Q: The target is the DUF1987 domain-containing protein from Bacteroidota bacterium, and the binder is an antibody Fv.
Target sequence: MELLRIESTKFTPGILLDPHTHVLEFYGFSLPENAIEFYDPVIHWIANYKNKILSMSAFPNIHVIFKFSYFNSSSLRKIIEIFGHFSELYHKGVPITISWQYDSEDLSMAESGKEIGEIAKIPVTLVAYN
Starting Fv, heavy chain H: and light chain L:, each numbered sequentially: VH: QVQLQESGGGLVQPRGSLKLSCAASGFTDDVYSMNWVRQAPGKGLEWVARIIGFGPLTATYYADSVRDRFTISRDDSQSMLYLQMNNLKTEDTGIYYCVRSTLGTRLEYWGQGTTLTVSS VL: DIQLTQSPSSLAVSAGEKVTMNCKSSQNLSESPGGNLYFAWYRQKPGQSPKLLIYWASKRYSGVPDRFTGSGSGTDFTLTISSVQAEDLAVYYCKQEDKPITFGGGTKLEIK

Modelled complex:
Amino acid sequence: MELLRIESTKFTPGILLDPHTHVLEFYGFSLPENAIEFYDPVIHWIANYKNKILSMSAFPNIHVIFKFSYFNSSSLRKIIEIFGHFSELYHKGVPITISWQYDSEDLSMAESGKEIGEIAKIPVTLVAYN
Amino acid sequence: QVQLQESGGGLVQPRGSLKLSCAASGFTDDVYSMNWVRQAPGKGLEWVARIIGFGPLTATYYADSVRDRFTISRDDSQSMLYLQMNNLKTEDTGIYYCVRSTLGTRLEYWGQGTTLTVSS
Amino acid sequence: DIQLTQSPSSLAVSAGEKVTMNCKSSQNLSESPGGNLYFAWYRQKPGQSPKLLIYWASKRYSGVPDRFTGSGSGTDFTLTISSVQAEDLAVYYCKQEDKPITFGGGTKLEIK
């Protein structure tokens, strides 16, 4: 399966999903005019990736990195759906880690990472910067 | 404007059952948590249960004192929160508050409460 | 479970006085990143539902007067009222959110 790359814009996040290094990155601002249209191709890719990983005889280490500067409520729903796929990997024994990076002054972003992990039942490592 | 209204409290015998309801209106957020918090007469606050998420991506949490006896649930289409309480004990007596949190840990919106009395 | 112990259990002061009340956690809440996320203060006036005063240990909720100050970290947290007013008659509760959610036993503030 091919690498998925979406360049960031002023209103939409950058996304880099590398199925060969198993590093999955989400960053920037998420204010898409249509969150379903933006995120559903990404979620489809992740679902396929998940199924491919689960079919392997030995699981790779997967590293997921979130570094949002901001996201709106419609994006939040899609981000939680993405976490649902990561949670399935986690509970099936895949060594997957989730790093939620936030500006140390942005405690609201830190809370979001904590709560999303609780919703999806997967550990989230909160990582402050600055 | 957000409003929360509890109902369904009353007098129940020990080992009995009762279902509390909470009607919500004015919500604008798609993702939030709902909680039940209780207060025995003349006593402090005790968190009881939480439900967070949406659809199949939903998690529930319970205080140890009510685990296996109480079930939190919600009906998003009707904006309702429920607490099914089974095998009630006298120590379950108190005022039960329906409480909403935005995404986060803040218990921001509280109903006025409904009173449960468990007495023989 | 994390236990929160509030002190004093009650106090009575004259209007205009400074009040300090304490909450002690059985576990260090600052060991994880964003530790202050887990701590809040609530006020319950007689006959009313509780209301949020302070979250993230020190951030005043919308509409809360400047006379209310939250401070502390780790195991020791403090709520200070710099000049108590008659409407501050209430029971004050601390709360933590680091599994499970627990409240302190409360501090009752009376105005002489």
Structures and binding changes alike are computed, not measured: a structure prediction model judges the interface of each variant. Residues without a prefix belong to the target. The first candidate carries L:Glu97→Gln, in CDR-L3. What does this mutation do?

A: Computed binding goes up, so L:Gln97 joins the parent. In the starting design, L:Glu97 sits close to Glu115 of the target, and both side chains are negative. Glutamine is similar in size but uncharged, and it makes only slight contact with Glu115. The likely benefit is relief from repulsion rather than a new bond. Nearby, H:Thr105 also comes to pack against Glu111.

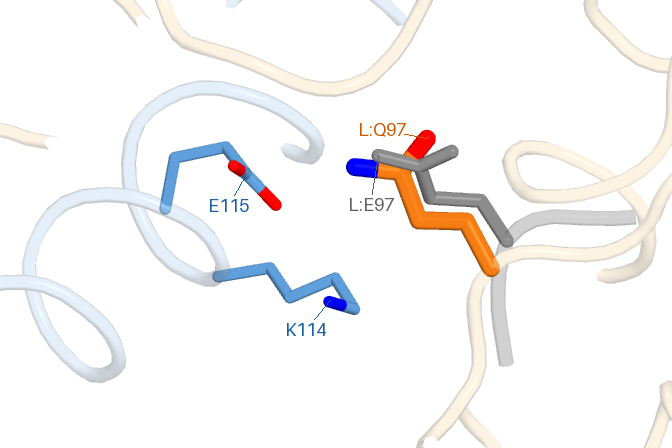
L:Glu97→Gln with target residues Lys114 and Glu115; the old side chain is gray, the new one orange and the target's residues blue. Only one of the repeated predictions is pictured each time, with dashes for its possible hydrogen bonds; a bond that most other predictions lack is treated as absent in the text.

Q: The next candidate pairs H:Val31→Glu in CDR-H1 with L:Leu37→Ile in CDR-L1. How does it compare with the parent?

A: It is expected to reduce affinity severely, and the parent stays as it was. H:Val31 packs against Leu76 and Ile80, two greasy target side chains; H:Glu31 keeps no steady contact with the target. A charged group is a poor match for such a patch, which probably contributes to the loss. L:Ile37 also loses the parent's packing on Ala110 and Glu111. The whole pose shifts, and H:Tyr61 gives up its hydrogen bond to the backbone of Glu118. With two mutations made together, their shares can't be separated.

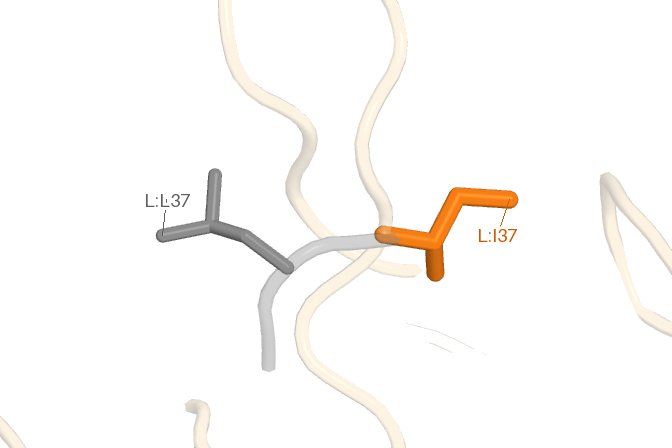
L:Leu37→Ile, with the old binder laid onto the new pose; no target residue is close enough to be drawn.

Q: Now a single mutation in CDR-H3, H:Gly104→Leu. What happens when a residue with no side chain to speak of gains a bulky, nonpolar one?

A: The predicted effect is strongly negative, and glycine stays in the parent. H:Gly104 makes only marginal contact with Glu115. The leucine does find partners, packing against Ser108 and Glu111, but the pose shifts and other contacts disappear: the salt bridge from H:Arg106 to Glu111, the packing of H:Thr105 on Glu111 and that of H:Ala59 on Lys121. Losing a charge pair may cost more than the leucine gains, though the contacts don't show why the pose moves.

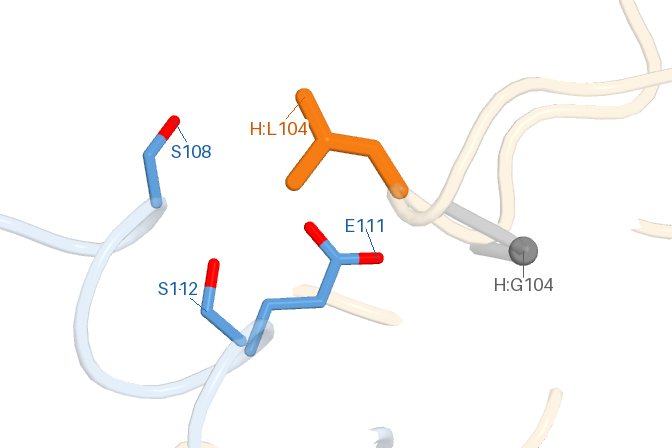
H:Gly104→Leu with target residues Ser108, Glu111 and Ser112, the old binder laid onto the new pose.

Q: Next come H:Phe54→His in CDR-H2 + L:Gln97→Val in CDR-L3. Is this candidate an improvement?

A: No, there is a large predicted loss, and neither mutation is kept. H:Phe54 packs against Arg77 and Ile80; H:His54 holds on to Arg77 but not Ile80. L:Val97 loses even the slight contact that glutamine has with Glu115. Histidine is smaller and more polar than phenylalanine, so it may simply be a weaker packing partner here. H:Val31 also loses Ile80, and H:Ala59 loses Ile119. The pair doesn't reveal which mutation does more harm.

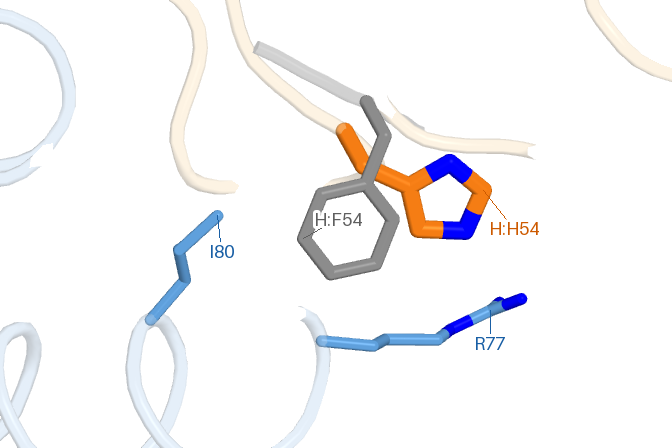
H:Phe54→His with target residues Arg77 and Ile80.

Q: Position H:54 again, this time H:Phe54→Tyr, combined with L:Tyr38→Phe in CDR-L1. Where does that lead?

A: Predicted binding is improved, and both mutations enter the parent. H:Tyr54 still packs against Arg77, although it gives up Ile80. On the light chain, L:Tyr38 packs only on Lys114, whereas L:Phe38 reaches Glu111, Lys114 and Leu126. Without its hydroxyl, the ring is less polar, which plausibly suits Leu126. H:Tyr61 also gains packing on Glu118. The contacts favor the light-chain change as an explanation, but the two mutations are not tested apart.

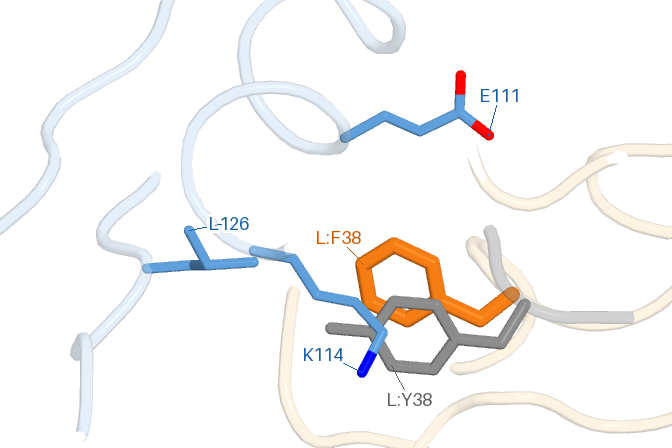
L:Tyr38→Phe with target residues Glu111, Lys114 and Leu126.

Q: On this parent, a candidate combines H:Gly104→Leu with L:Gln97→Arg. The arginine brings a positive charge to CDR-L3. Does that pay off?

A: Computed binding goes down, so both positions revert to the parent's residues. L:Arg97 does form salt bridges with Glu115 and Glu118, but it also lies close to Lys114, another positive charge. The parent's L:Gln97 has a backbone hydrogen bond to Lys114 that is no longer seen. Repulsion from the lysine could offset the new salt bridges. H:Leu104 packs against Glu111, and L:Asp98 gains a salt bridge with Lys114. On contacts alone the drop would be hard to foresee.

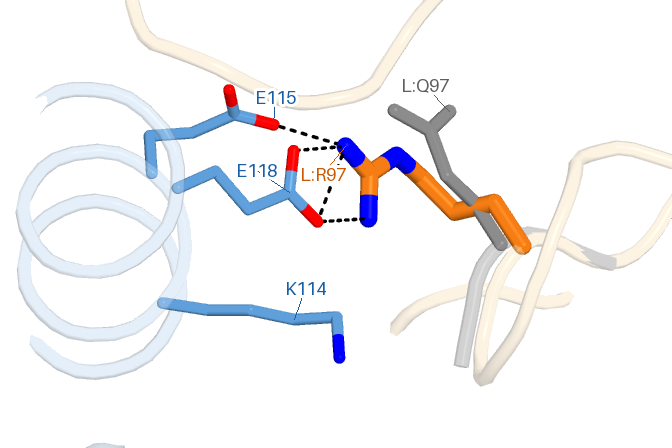
L:Gln97→Arg with target residues Lys114, Glu115 and Glu118.

Q: What about H:Tyr54→Phe + H:Thr58→Glu, both in CDR-H2?

A: This candidate is expected to reduce affinity, and the parent keeps Tyr54 and Thr58. H:Phe54 regains packing on Ile80 while keeping Arg77, so lost contact at that position is not the explanation. H:Glu58, like the threonine before it, only grazes Ile119. A negative charge beside a nonpolar isoleucine is an unfavorable match, which may matter. H:Leu57 also trades Glu81 for Gly84. The contacts leave the cause uncertain.

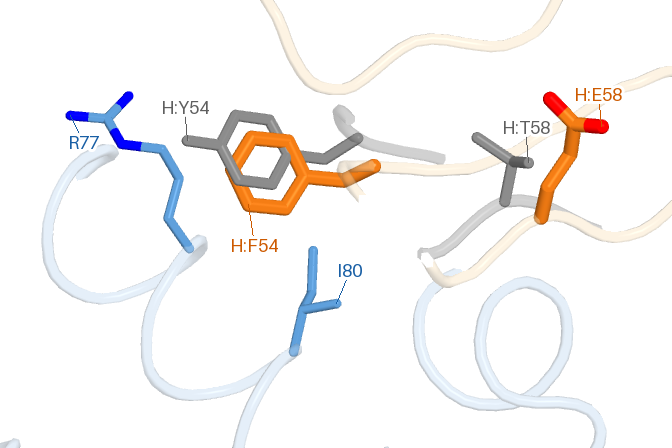
H:Tyr54→Phe + H:Thr58→Glu with target residues Arg77 and Ile80.

Q: The next pair is H:Arg50→His in CDR-H2 and H:Thr105→Trp in CDR-H3. How does the interface take it?

A: Badly: predicted binding is greatly reduced, and the parent is unchanged. H:Arg50 makes salt bridges with Glu115 and Glu118, while H:His50 has no steady contact. H:Thr105 hydrogen-bonds to Glu111 through both its backbone and its side chain; H:Trp105 loses both bonds and instead packs on, and hydrogen-bonds to, Glu118. H:Leu103 drops Leu76 and Ser112 as well. Losing a positive charge opposite two glutamates is a probable factor, though the large tryptophan is changed at the same time.

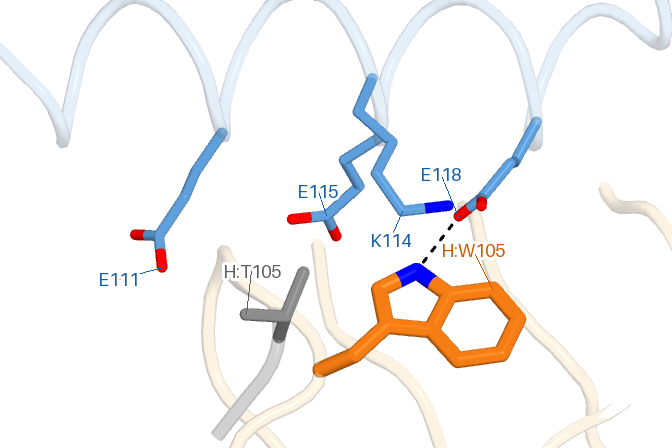
H:Thr105→Trp with target residues Glu111, Lys114, Glu115 and Glu118.

Q: Consider H:Val31→Met in CDR-H1 + H:Thr58→Ile in CDR-H2. Both new side chains are nonpolar. Do they help?

A: The predicted effect is negative, and neither is carried forward. H:Met31 still packs against Leu76 but loses Ile80. H:Ile58 loses the faint contact that threonine has with Ile119. Methionine is as greasy as this patch calls for, so polarity isn't the problem; its longer, more flexible side chain may fit less well than valine's. H:Leu103 also loses Ser112, and the pair leaves the blame undivided.

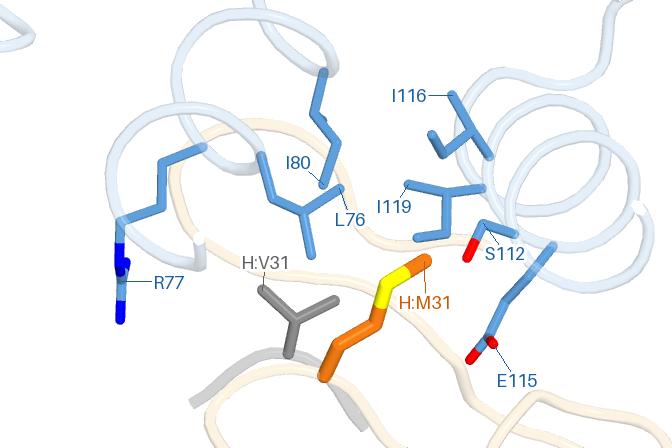
H:Val31→Met with target residues Leu76, Arg77, Ile80, Ser112, Glu115, Ile116 and Ile119.

Q: Now L:Gln97→Arg is tried without any partner. What does it do alone?

A: On its own it still gives a predicted loss, so glutamine remains. The contacts match those seen when arginine came with H:Leu104: salt bridges to Glu115 and Glu118, closeness to the like-charged Lys114, and a salt bridge from L:Asp98 to Lys114. This isolates the arginine as unfavorable in this parent. Repulsion from Lys114 remains the plausible reason, since the other new contacts look attractive.

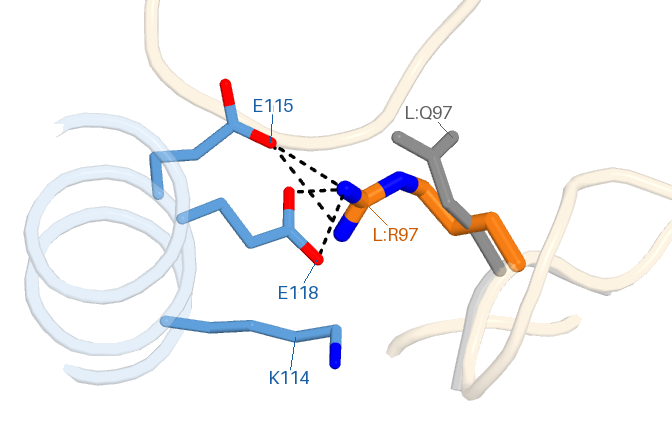
L:Gln97→Arg, as a single mutation, with target residues Lys114, Glu115 and Glu118.

Q: Two mutations seen before now come together: H:Gly104→Leu in CDR-H3 + L:Leu37→Ile in CDR-L1. What is the result?

A: Computed binding goes up, and the pair becomes part of the parent. H:Leu104 packs against Ser108 and Glu111, while L:Ile37 keeps Leu107 and adds Glu111. H:Leu103 gains Ile119, and L:Pro33 gains Ser104. There is a price: H:Arg50 loses its salt bridge with Glu118, though not the one with Glu115. Added nonpolar packing may outweigh that. H:Leu104 alone did poorly in an earlier parent, before H:Tyr54 and L:Phe38 were present, so its value appears to depend on its surroundings. Neither mutation can claim the gain.

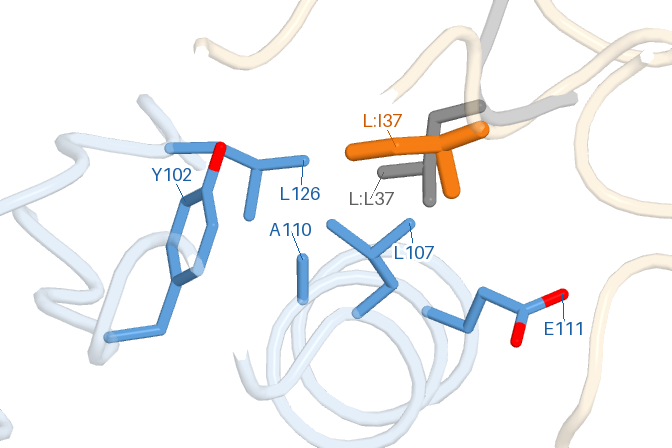
L:Leu37→Ile with target residues Tyr102, Leu107, Ala110, Glu111 and Leu126.

Q: Next, H:Asp30→Pro in CDR-H1 with H:Gly53→Asp in CDR-H2. What changes?

A: A large predicted loss follows, and the parent stands. H:Asp30 packs on Arg77 and forms a salt bridge with it; proline, having no charge, cannot, and it has no steady contact. H:Asp53 doesn't replace that link, since it touches nothing steadily either. H:Tyr54 leaves Arg77 for Ile119, and H:Val31 loses Ile80. The missing charge pair is a reasonable suspect, but H:Asp53 may contribute.

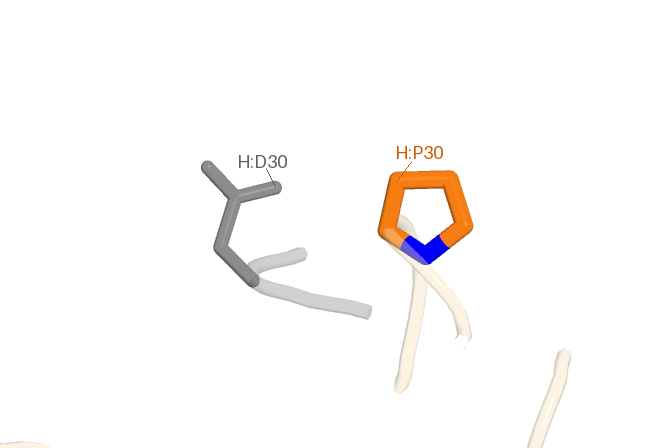
H:Asp30→Pro, with the old binder laid onto the new pose; no target residue is close enough to be drawn.

Q: A candidate with two CDR-L1 mutations follows: L:Ser32→Met + L:Phe38→Pro. How does it fare?

A: Predicted binding is far below the parent's, and both mutations are dropped. L:Phe38 packs on Lys114 and Leu126, but L:Pro38 has no steady contact. L:Met32 exchanges Tyr102 for Ala110, Glu111 and Lys114, so it does find new packing. The pose shifts, however, and H:Arg50 loses its salt bridge with Glu115. Proline lacks the aromatic ring that covers Leu126, a likely part of the loss.

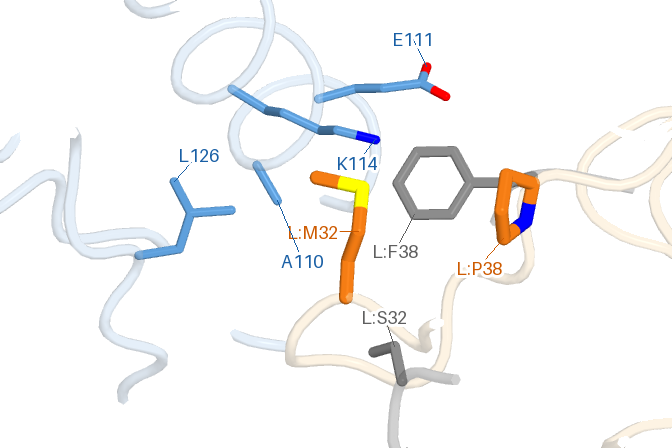
L:Ser32→Met + L:Phe38→Pro with target residues Ala110, Glu111, Lys114 and Leu126, the old binder laid onto the new pose.

Q: And H:Thr105→Asp in CDR-H3 + L:Phe38→Glu in CDR-L1, which add two negative charges?

A: This candidate is expected to reduce affinity drastically, leaving the parent in place. H:Thr105 has backbone and side-chain hydrogen bonds to Glu111; H:Asp105 loses them and lies near Glu115, another negative charge. L:Glu38 loses the packing on Lys114 and Leu126. The pose shifts, and H:Val31 leaves Leu76 and Ile80. Repulsion from the target's acidic surface is a sensible reading, with the two contributions unseparated.

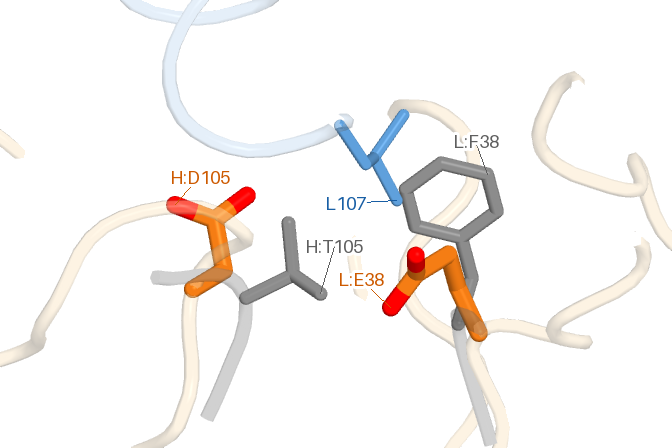
H:Thr105→Asp + L:Phe38→Glu with target residue Leu107, the old binder laid onto the new pose.

Q: Which design is the overall best?

A: It is the parent carrying H:Phe54→Tyr, H:Gly104→Leu, L:Leu37→Ile, L:Tyr38→Phe and L:Glu97→Gln. Its computed binding is far above that of the starting design.
Best design: VH: QVQLQESGGGLVQPRGSLKLSCAASGFTDDVYSMNWVRQAPGKGLEWVARIIGYGPLTATYYADSVRDRFTISRDDSQSMLYLQMNNLKTEDTGIYYCVRSTLLTRLEYWGQGTTLTVSS VL: DIQLTQSPSSLAVSAGEKVTMNCKSSQNLSESPGGNIFFAWYRQKPGQSPKLLIYWASKRYSGVPDRFTGSGSGTDFTLTISSVQAEDLAVYYCKQQDKPITFGGGTKLEIK

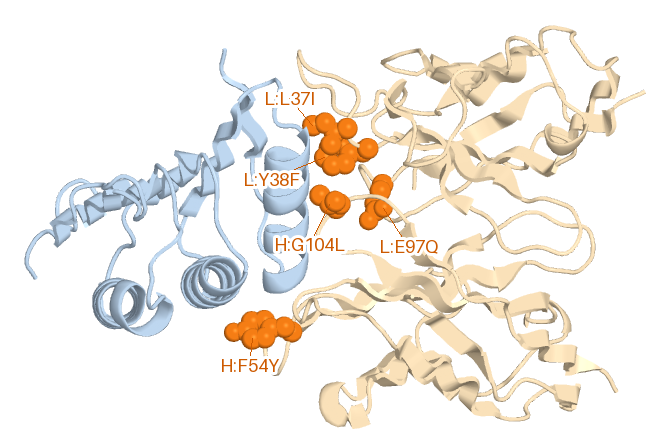
The whole final complex, target pale blue and binder pale orange, with the side chains that differ from the start as orange spheres.

Q: What, then, does this target want from a binder?

A: The predictions favor matching charge to charge and grease to grease. The target's helices present several glutamates, and H:Arg50 and H:Arg106 answer them with salt bridges to Glu115 and Glu111. H:Asp30 does the reverse with Arg77. H:Thr105 suits Glu111 as a small, uncharged hydrogen-bonding residue; both replacements tried there, tryptophan and aspartate, came in losing pairs.

Position H:31 favors a compact nonpolar side chain against Leu76 and Ile80, with valine ahead of the glutamate and methionine pairs. L:38 favors an aromatic ring over Lys114 and Leu126, with phenylalanine in the best design. At H:54, tyrosine against Arg77 is part of the best design, but its advantage over phenylalanine is never isolated.

L:97 favors neutral glutamine: glutamate faces Glu115, while arginine meets Lys114, and both score worse in single-mutation comparisons. H:Leu104 and L:Ile37 are best treated as a pair that works in this particular setting, not as general rules. The things to avoid are extra negative charge near the glutamates, charged side chains on the greasy patches, and changes that give up H:Arg50 or H:Asp30, though those last two were only tested alongside other mutations.